How does a small helical protein grip a surface where greasy side chains lie beside charged loops and exposed backbone? That is the problem posed by this site on the probable 3-mercaptopyruvate sulfurtransferase (tum1) of Schizosaccharomyces pombe.

Target sequence: MFSVGKKISFILPIKGVLQKLKDNAQKTVLLDATWYLPTDTKNGKKEYLESRLPGAQYFDIDEAKDHKNPLPHMLPPADEFASYVGKLGIDRNTNVIIYDRKGFFSSPRVFWTFKVFGHEHVFLFPNAFNAWKTEGLELETGEPRTPKPVVYEGAKLNKDLVASFDDIVKVIESPDAAGVHIVDARAHERFLGNVPESRPGLASGHIPTSINIPFTETTAAGITAPKPEEDLEKVFSSHGLTDKSVPIITSCGSGVTASVLFAALKECGFKDVRVYDESWSGYGKRANEDSSLLATGP

Starting minibinder, 81 residues: DLTEVEQYIIIAYWVFHVAEEYLQGGKYDRALEMVNLALKYAHRAHELSKKYGHTDLAEEAKRLIEEIEKLLQEIEDAMQS

Predicted structure:
């Protein structure tokens, strides 16, 4: 008996979220992954403590990181990831549904983090607060619950989802032979090198051979949700990304918006997508000291 | 695919689960808030299911209300100790 291959999306509208709750209530955790740029006056953890989807736990991108690395938001060691999510009540078999208050901004970074450590039951819920309110559902306020900790076993970094600086160098040294597209999720003016970076000591420009797809081209209503798949395919094809088997490395300032592109590409069926975790925060320092690593302009 | 009645039943059960975890953790004010919210959704589901003639869902909502009321009593008892 043949079943027609149905696309199973990891990006869930509210009815898909409710279906997961119906099927697996005791094995489902809602995660608030709200994060703001350091220059923003808002604070994601503070907002979570004030209100959240009922029962949600907070995933702090700035806490669940490699504390030995001075670069922002670098992936933690696997055992530290396991300890962190275990304290949130998440084990290997937990369905994890991730949202952020901006809609589709920081939650893809947390989604990617779970995928990197081999967690397959992970989903994104864009536009969560508006969708919740539209269905007449109330938010939770007051002191959030403290979940019962569990043991997370088997966290192991999947190198197929992460790109290193050495991976980038191989691509730029032999771009035709490498056959890899480097895609920069930053705003166009940062890519061109027309504005200084907000962090000191970073070159202005981009990785040679890279193309610019500002992550906002993949979102709708500002950054509240990803565009529908058909429109995402048009965005990618307009930038020359049509062969879904070609390897792609996404980059940005620090790996957050590169993960928005990661999720959008995966939704469109691109098979080999990695995030360059250092992104411009690491690369830009090197390019400031070595101009052969730097390109500017179109 | 989910009807309005089914959605209220699902969310009532989810919020009931959240209330149970607050009770287990000794967070009685939070548990009380969540159990009352669960009850509100279960009652709305019951009302709508009867209005629409969904007999099986009406019975499910009624049983859920009874479970939630038991939890409410447990929370109130814990708050008095």
């Amino acid at each position: 008996m043949f079943s027609v291959g149905k696309k199973i999306s990891f990006i869930l509208p509210i009815k898909g979220v409710l279906q997961k709750l119906k099927d697996n209530a005791q094995k489902t955790v809602l995660l608030d992954a709200t994060w703001y740029l350091p220059t923003d006056t808002k604070n994601g953890k503070k907002e979570y403590l004030e209100s959240r989807l009922p029962g949600a736990q907070y995933f702090d991108i700035d806490e669940a990181k490699d504390h030995k690395n001075p670069l922002p938001h670098m992936l933690p060691p696997a055992d530290e990831f396991a300890s962190y999510v275990g304290k949130l009540g998440i084990d290997r078999n937990t369905n994890v549904i991730i949202y952020d208050r901006k809609g589709f901004f920081s939650s893809p970074r947390v989604f990617w983090t779970f995928k990197v450590f081999g967690h397959e039951h992970v989903f994104l819920f864009p536009n969560a607060f508006n969708a919740w309110k539209t269905e007449g559902l109330e938010l939770e306020t007051g002191e959030p619950r403290t979940p019962k900790p569990v043991v997370y076993e088997g966290a192991k970094l999947n190198k197929d989802l992460v790109a290193s600086f050495d991976d980038i160098v191989k691509v730029i040294e032999s771009p035709d032979a490498a056959g890899v597209h480097i895609v920069d999720a930053r705003a166009h003016e940062r890519f061109l090198g027309n504005v200084p970076e907000s962090r000191p000591g970073l070159a202005s420009g981009h990785i040679p051979t890279s193309i610019n797809i500002p992550f906002t081209e993949t979102t709708a209503a500002g950054i509240t949700a990803p565009k529908p798949e058909e429109d995402l395919e048009k965005v990618f094809s307009s930038h020359g990304l049509t062969d879904k088997s070609v390897p792609i490395i996404t980059s940005c300032g620090s790996g957050v918006t590169a993960s928005v592109l990661f999720a959008a590409l995966k939704e469109c069926g691109f098979k080999d997508v990695r995030v360059y975790d250092e992104s411009w925060s690491g690369y830009g320092k090197r390019a400031n000291e070595d101009s052969s690593l730097l390109a500017t302009g179109p | 695919d989910l009807t309005e009645v089914e959605q209220y039943i699902i969310i009532a059960y989810w919020v009931f689960h959240v209330a149970e975890e607050y009770l287990q953790g000794g967070k009685y004010d939070r548990a009380l808030e969540m159990v009352n919210l669960a009850l509100k959704y279960a009652h709305r589901a019951h009302e709508l299911s009867k209005k629409y003639g969904h007999t099986d869902l009406a019975e499910e909502a009624k049983r859920l209300i009874e479970e939630i009321e038991k939890l409410l009593q447990e929370i109130e008892d814990a708050m008095q100790s």

All the structures and binding outcomes here come from computation, and none from measurement. The binder's first helix runs from the target's hydrophobic patch around Leu18, Trp132 and Leu137 toward its Arg145, while the second helix lies along the target loop from Glu138 to Glu143.

## Position 18

What happens if we change the binder's valine 18 to serine? Predicted affinity falls sharply. Valine rests against target Gly55, and with serine the binder can no longer be placed reliably. A small hydroxyl group is probably a poor substitute for that nonpolar cover.

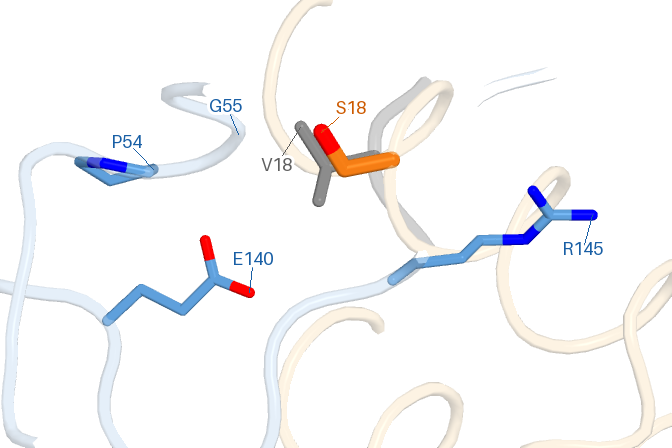
Valine 18 to serine near target Pro54 and Gly55, with the old side chain gray, the new one orange and target residues blue. Dashes in these pictures mark polar contacts in a single prediction; the text goes by what most predictions agree on, which may be fewer bonds.

## Position 7

And glutamine 7 to lysine? Predicted binding is greatly improved, making this the best design so far. Glutamine touches target Lys15 and Leu18 and hydrogen-bonds to Glu135. Lysine still lies against Leu18, but forms both a salt bridge with Glu135 and a hydrogen bond to its backbone. A hydrocarbon stem with a positive tip seems to suit these mixed neighbors.

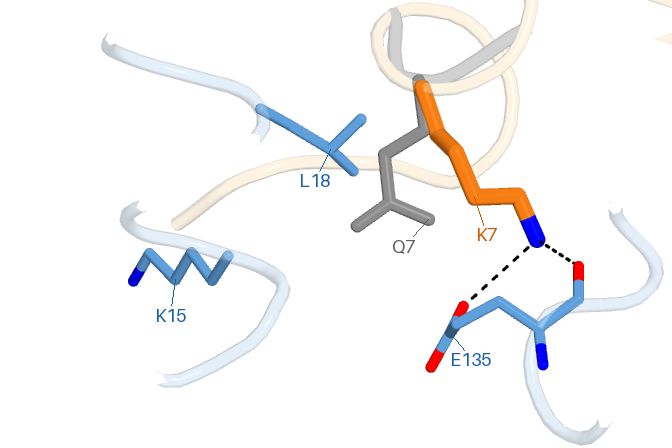
Glutamine 7 to lysine, with target Lys15, Leu18 and Glu135.

## Positions 11 and 18

With Lys7 in place, what comes of isoleucine 11 to valine plus valine 18 to asparagine? Predicted binding is essentially unchanged, and neither edit is kept. Val11 holds target Leu137 but loses Trp132, while Asn18 trades contact with target Gly55 for a hydrogen bond to Arg145. That bond may explain why asparagine is tolerated where serine is not.

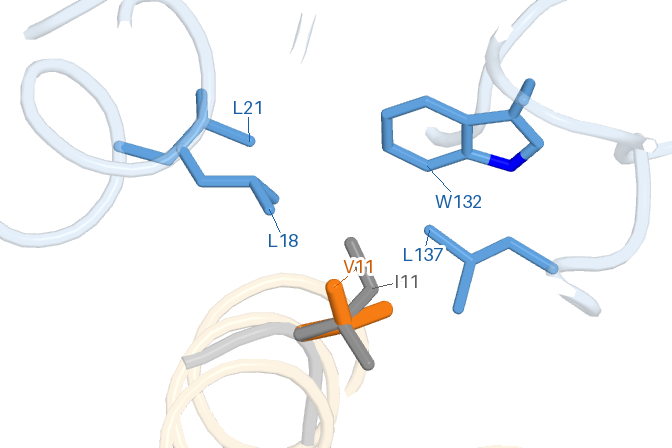
Isoleucine 11 to valine, with target Trp132 and Leu137.

## Positions 2 and 21

How does leucine 2 to tryptophan fare alongside glutamate 21 to aspartate? The variant ranks about level with the best design so far, which stays. Leu2 touches target Leu18, whereas tryptophan finds no lasting partner. Asp21 lies less snugly against target Arg145 but preserves the salt bridge, suggesting that the lost packing matters little.

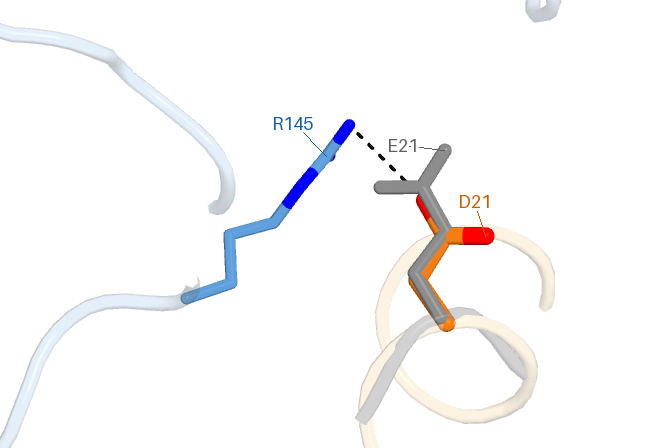
Glutamate 21 to aspartate, with target Arg145.

## Position 22

What would you expect from tyrosine 22 to lysine? It is predicted to impair binding. Tyrosine nestles against target Glu140, Pro144 and Arg145, hydrogen-bonding to Glu140 and the backbone of Glu143 and Arg145. Lysine makes a salt bridge with Glu140 but gives up Pro144 and the Arg145 backbone bond. The charge pair apparently cannot replace the ring's fit.

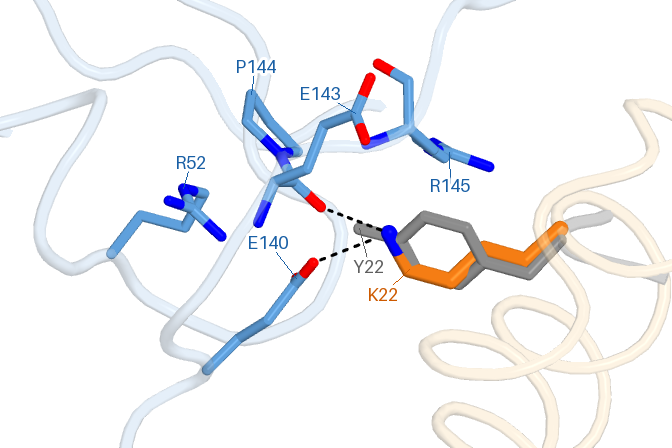
Tyrosine 22 to lysine, with target Glu140, Glu143, Pro144 and Arg145.

## Positions 18 and 25

Where does valine 18 to leucine, with glycine 25 to glutamate, leave us? Predicted affinity rises, and both edits are carried forward. The larger leucine covers target Pro54 as well as Gly55. Glu25 reaches target Thr146 and hydrogen-bonds to its backbone, where glycine has no stable contact. Either edit, or both, could supply the gain.

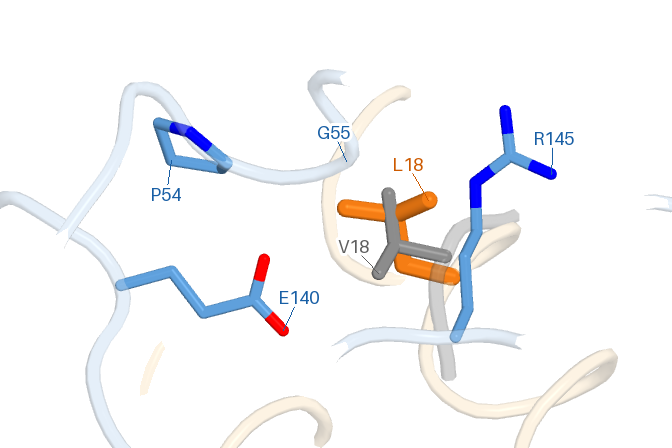
Valine 18 to leucine, with target Pro54 and Gly55.

## Positions 8 and 14

What about tyrosine 8 to lysine and tryptophan 14 to methionine? This variant ranks far worse, and no dependable bound arrangement emerges. Tyr8 only grazes the target, but Trp14 sits against target Leu21, Thr28 and Leu30 and hydrogen-bonds to the Pro54 backbone. Methionine has neither the broad ring nor its NH donor, so it is the likelier cause, though the edits are not separated.

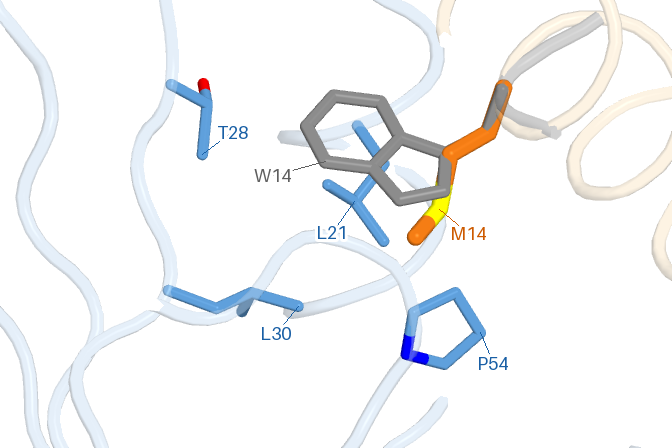
Tryptophan 14 to methionine, with target Leu21, Thr28, Leu30 and Pro54.

## Positions 25 and 41

What follows from glutamate 25 to glycine together with tyrosine 41 to phenylalanine? Predicted binding is greatly reduced, and the binder's placement becomes uncertain. Tyr41 leans on target Leu137 and hydrogen-bonds to the Glu138 backbone. Phenylalanine lacks the hydroxyl, and glycine removes the side chain that reaches target Thr146. Since earlier designs tolerate Gly25, suspicion falls on the missing hydroxyl, without proof.

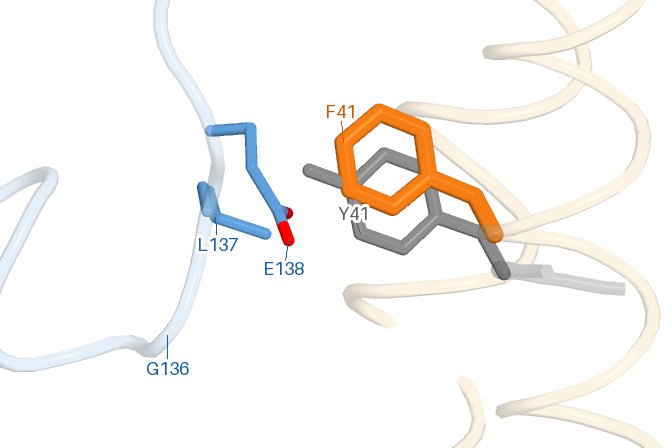
Tyrosine 41 to phenylalanine, with target Gly136, Leu137 and Glu138.

## Positions 11 and 41

How would you rank isoleucine 11 to leucine plus tyrosine 41 to arginine? It scores far below the best design so far. Ile11 contacts target Trp132 and Leu137, and Tyr41 also meets Leu137, so the edits may disturb a shared patch. The modelled complex is too uncertain for new contacts to explain the result.

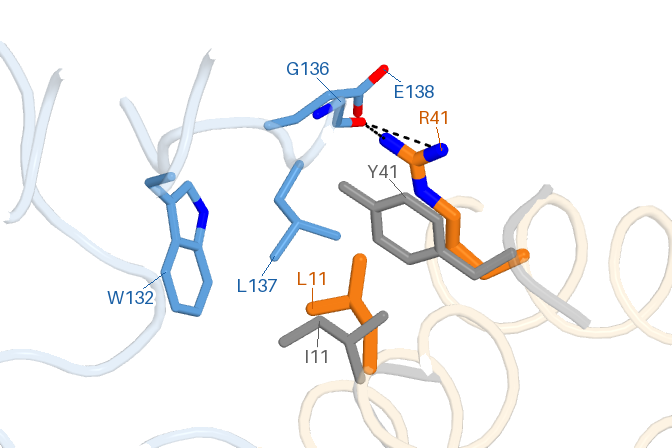
Tyrosine 41 to arginine and isoleucine 11 to leucine, with target Trp132, Leu137 and Glu138.

## Positions 11 and 25

Which way do isoleucine 11 to phenylalanine and glutamate 25 to asparagine move the design? Predicted affinity falls. Phe11 keeps target Trp132 and Leu137 and adds Pro54 and Glu138, but Asn25 merely brushes Thr146. The binder's Lys7 also loses its backbone bond to target Glu135, and Trp14 loses target Thr28. The ring may displace its neighbors, or the lost Thr146 bond may be the cost.

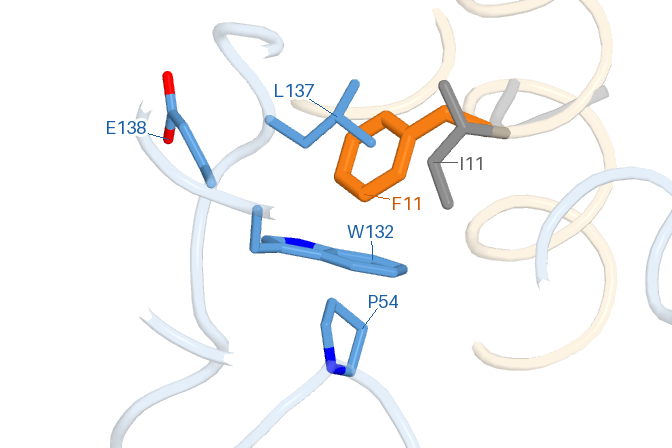
Isoleucine 11 to phenylalanine, with target Pro54, Trp132, Leu137 and Glu138.

## Positions 11 and 24

What of isoleucine 11 to methionine with glutamine 24 to glutamate? Predicted binding is slightly improved, and both edits join the best design so far. Flexible methionine retains target Trp132 and Leu137 and reaches target Leu18, although Trp14 slips off Leu30. Glu24 turns a hydrogen bond with target Lys148 into a salt bridge. Either change could account for so small a gain.

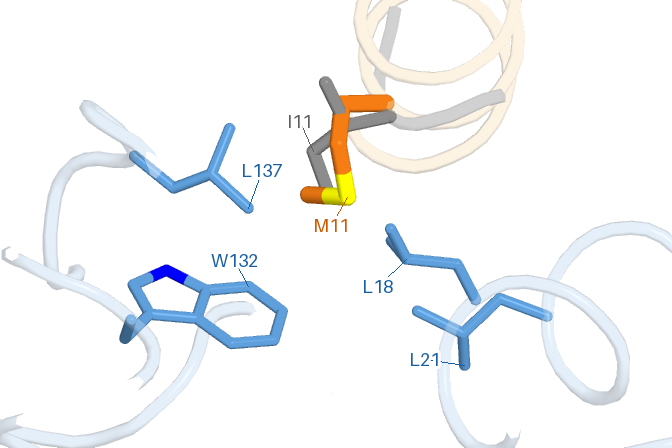
Isoleucine 11 to methionine, with target Leu18, Trp132 and Leu137.

## A phenyl ring at position 7

What does lysine 7 to phenylalanine do? The variant ranks worse. The ring touches target Lys15, Leu18 and Glu135, but lysine's contact with Leu137 is gone, as are its salt bridge and backbone bond to Glu135. Packing alone seems unable to make up for these.

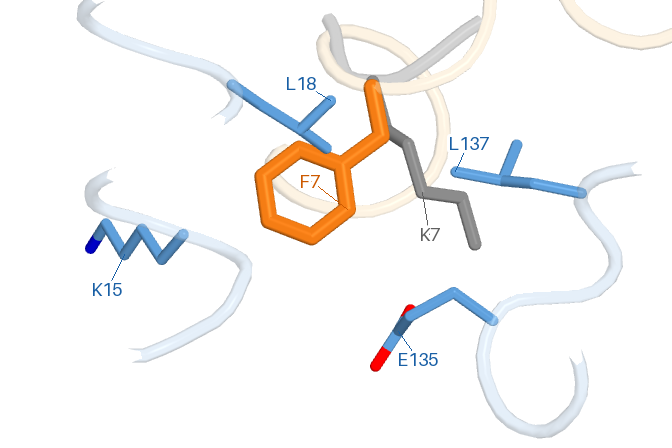
Lysine 7 to phenylalanine, with target Lys15, Leu18, Glu135 and Leu137.

## Positions 22 and 41

How do tyrosine 22 to aspartate and tyrosine 41 to lysine work out together? They are predicted to impair binding severely. Asp22 forms a salt bridge with target Arg145, and Lys41 with Glu138, but the tyrosines' packing and backbone hydrogen bonds disappear. Lys7 also loses packing against target Leu18 and Glu135. Exposed charge pairs compete with water and probably repay little of what the rings provide.

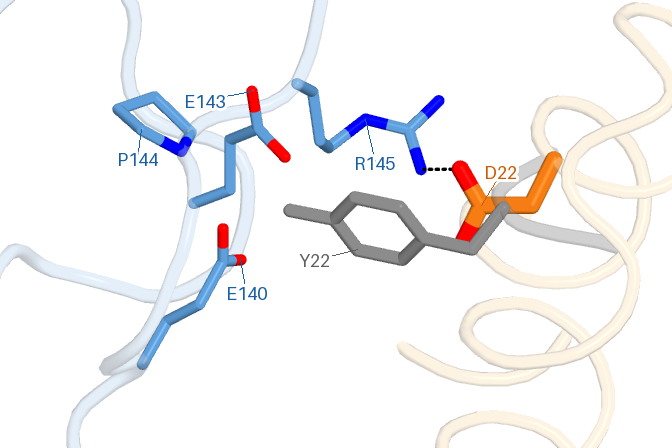
Tyrosine 22 to aspartate, with target Glu140, Glu143, Pro144 and Arg145.

## An indole ring at position 7

And if we change lysine 7 to tryptophan? Predicted affinity falls steeply. Like phenylalanine, tryptophan lies against target Lys15, Leu18 and Glu135 without lysine's polar bonds. Its extra bulk may add strain, though the contacts do not explain the larger drop.

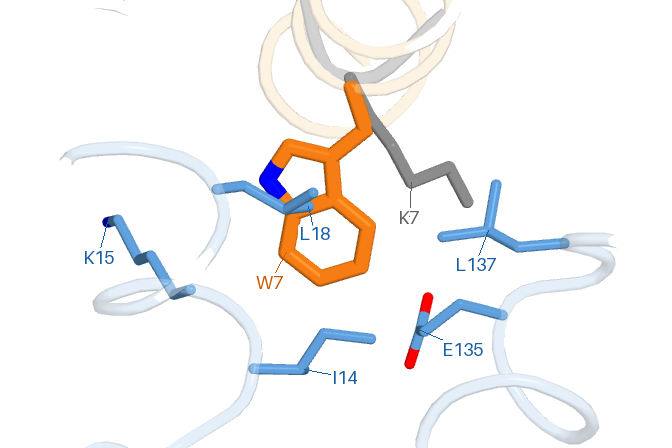
Lysine 7 to tryptophan, with target Lys15, Leu18, Glu135 and Leu137.

## What this target wants

The best design overall carries Lys7, Met11, Leu18, Glu24 and Glu25. It ranks far better than the start, with a confidently predicted interface.

Final sequence: DLTEVEKYIIMAYWVFHLAEEYLEEGKYDRALEMVNLALKYAHRAHELSKKYGHTDLAEEAKRLIEEIEKLLQEIEDAMQS

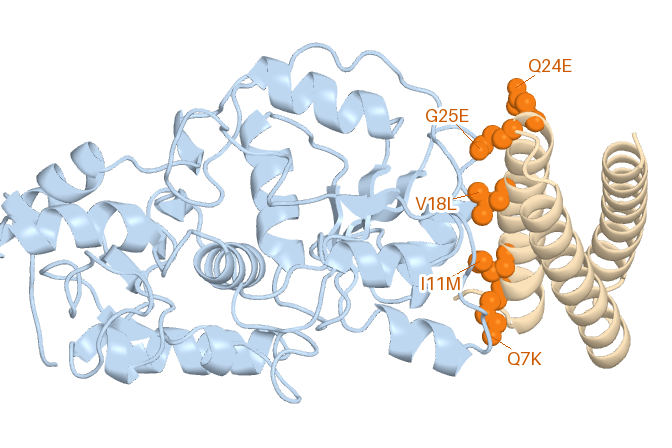
The final complex, with the target pale blue, the binder pale orange and side chains that differ from the start as orange spheres.

The predictions favor a binder whose side chains pack and make polar bonds at once. Single edits give the clearest cases: lysine at position 7 against target Glu135, and tyrosine at 22 against the loop from Glu140 to Arg145. Paired edits suggest the same for tryptophan at 14 and tyrosine at 41, both of which hydrogen-bond to target backbone.

Between these anchors, the favored side chains are medium-sized and nonpolar: methionine or isoleucine at 11, facing target Trp132 and Leu137, and leucine or valine at 18, over Gly55. At the edge, acidic residues at binder positions 21, 24 and 25 appear to suit target Arg145, Lys148 and Thr146, though none is tested alone.

The predictions argue against serine at 18, aromatic rings at 7, and exchanging the tyrosines at 22 and 41 for charged residues, even when a new salt bridge results.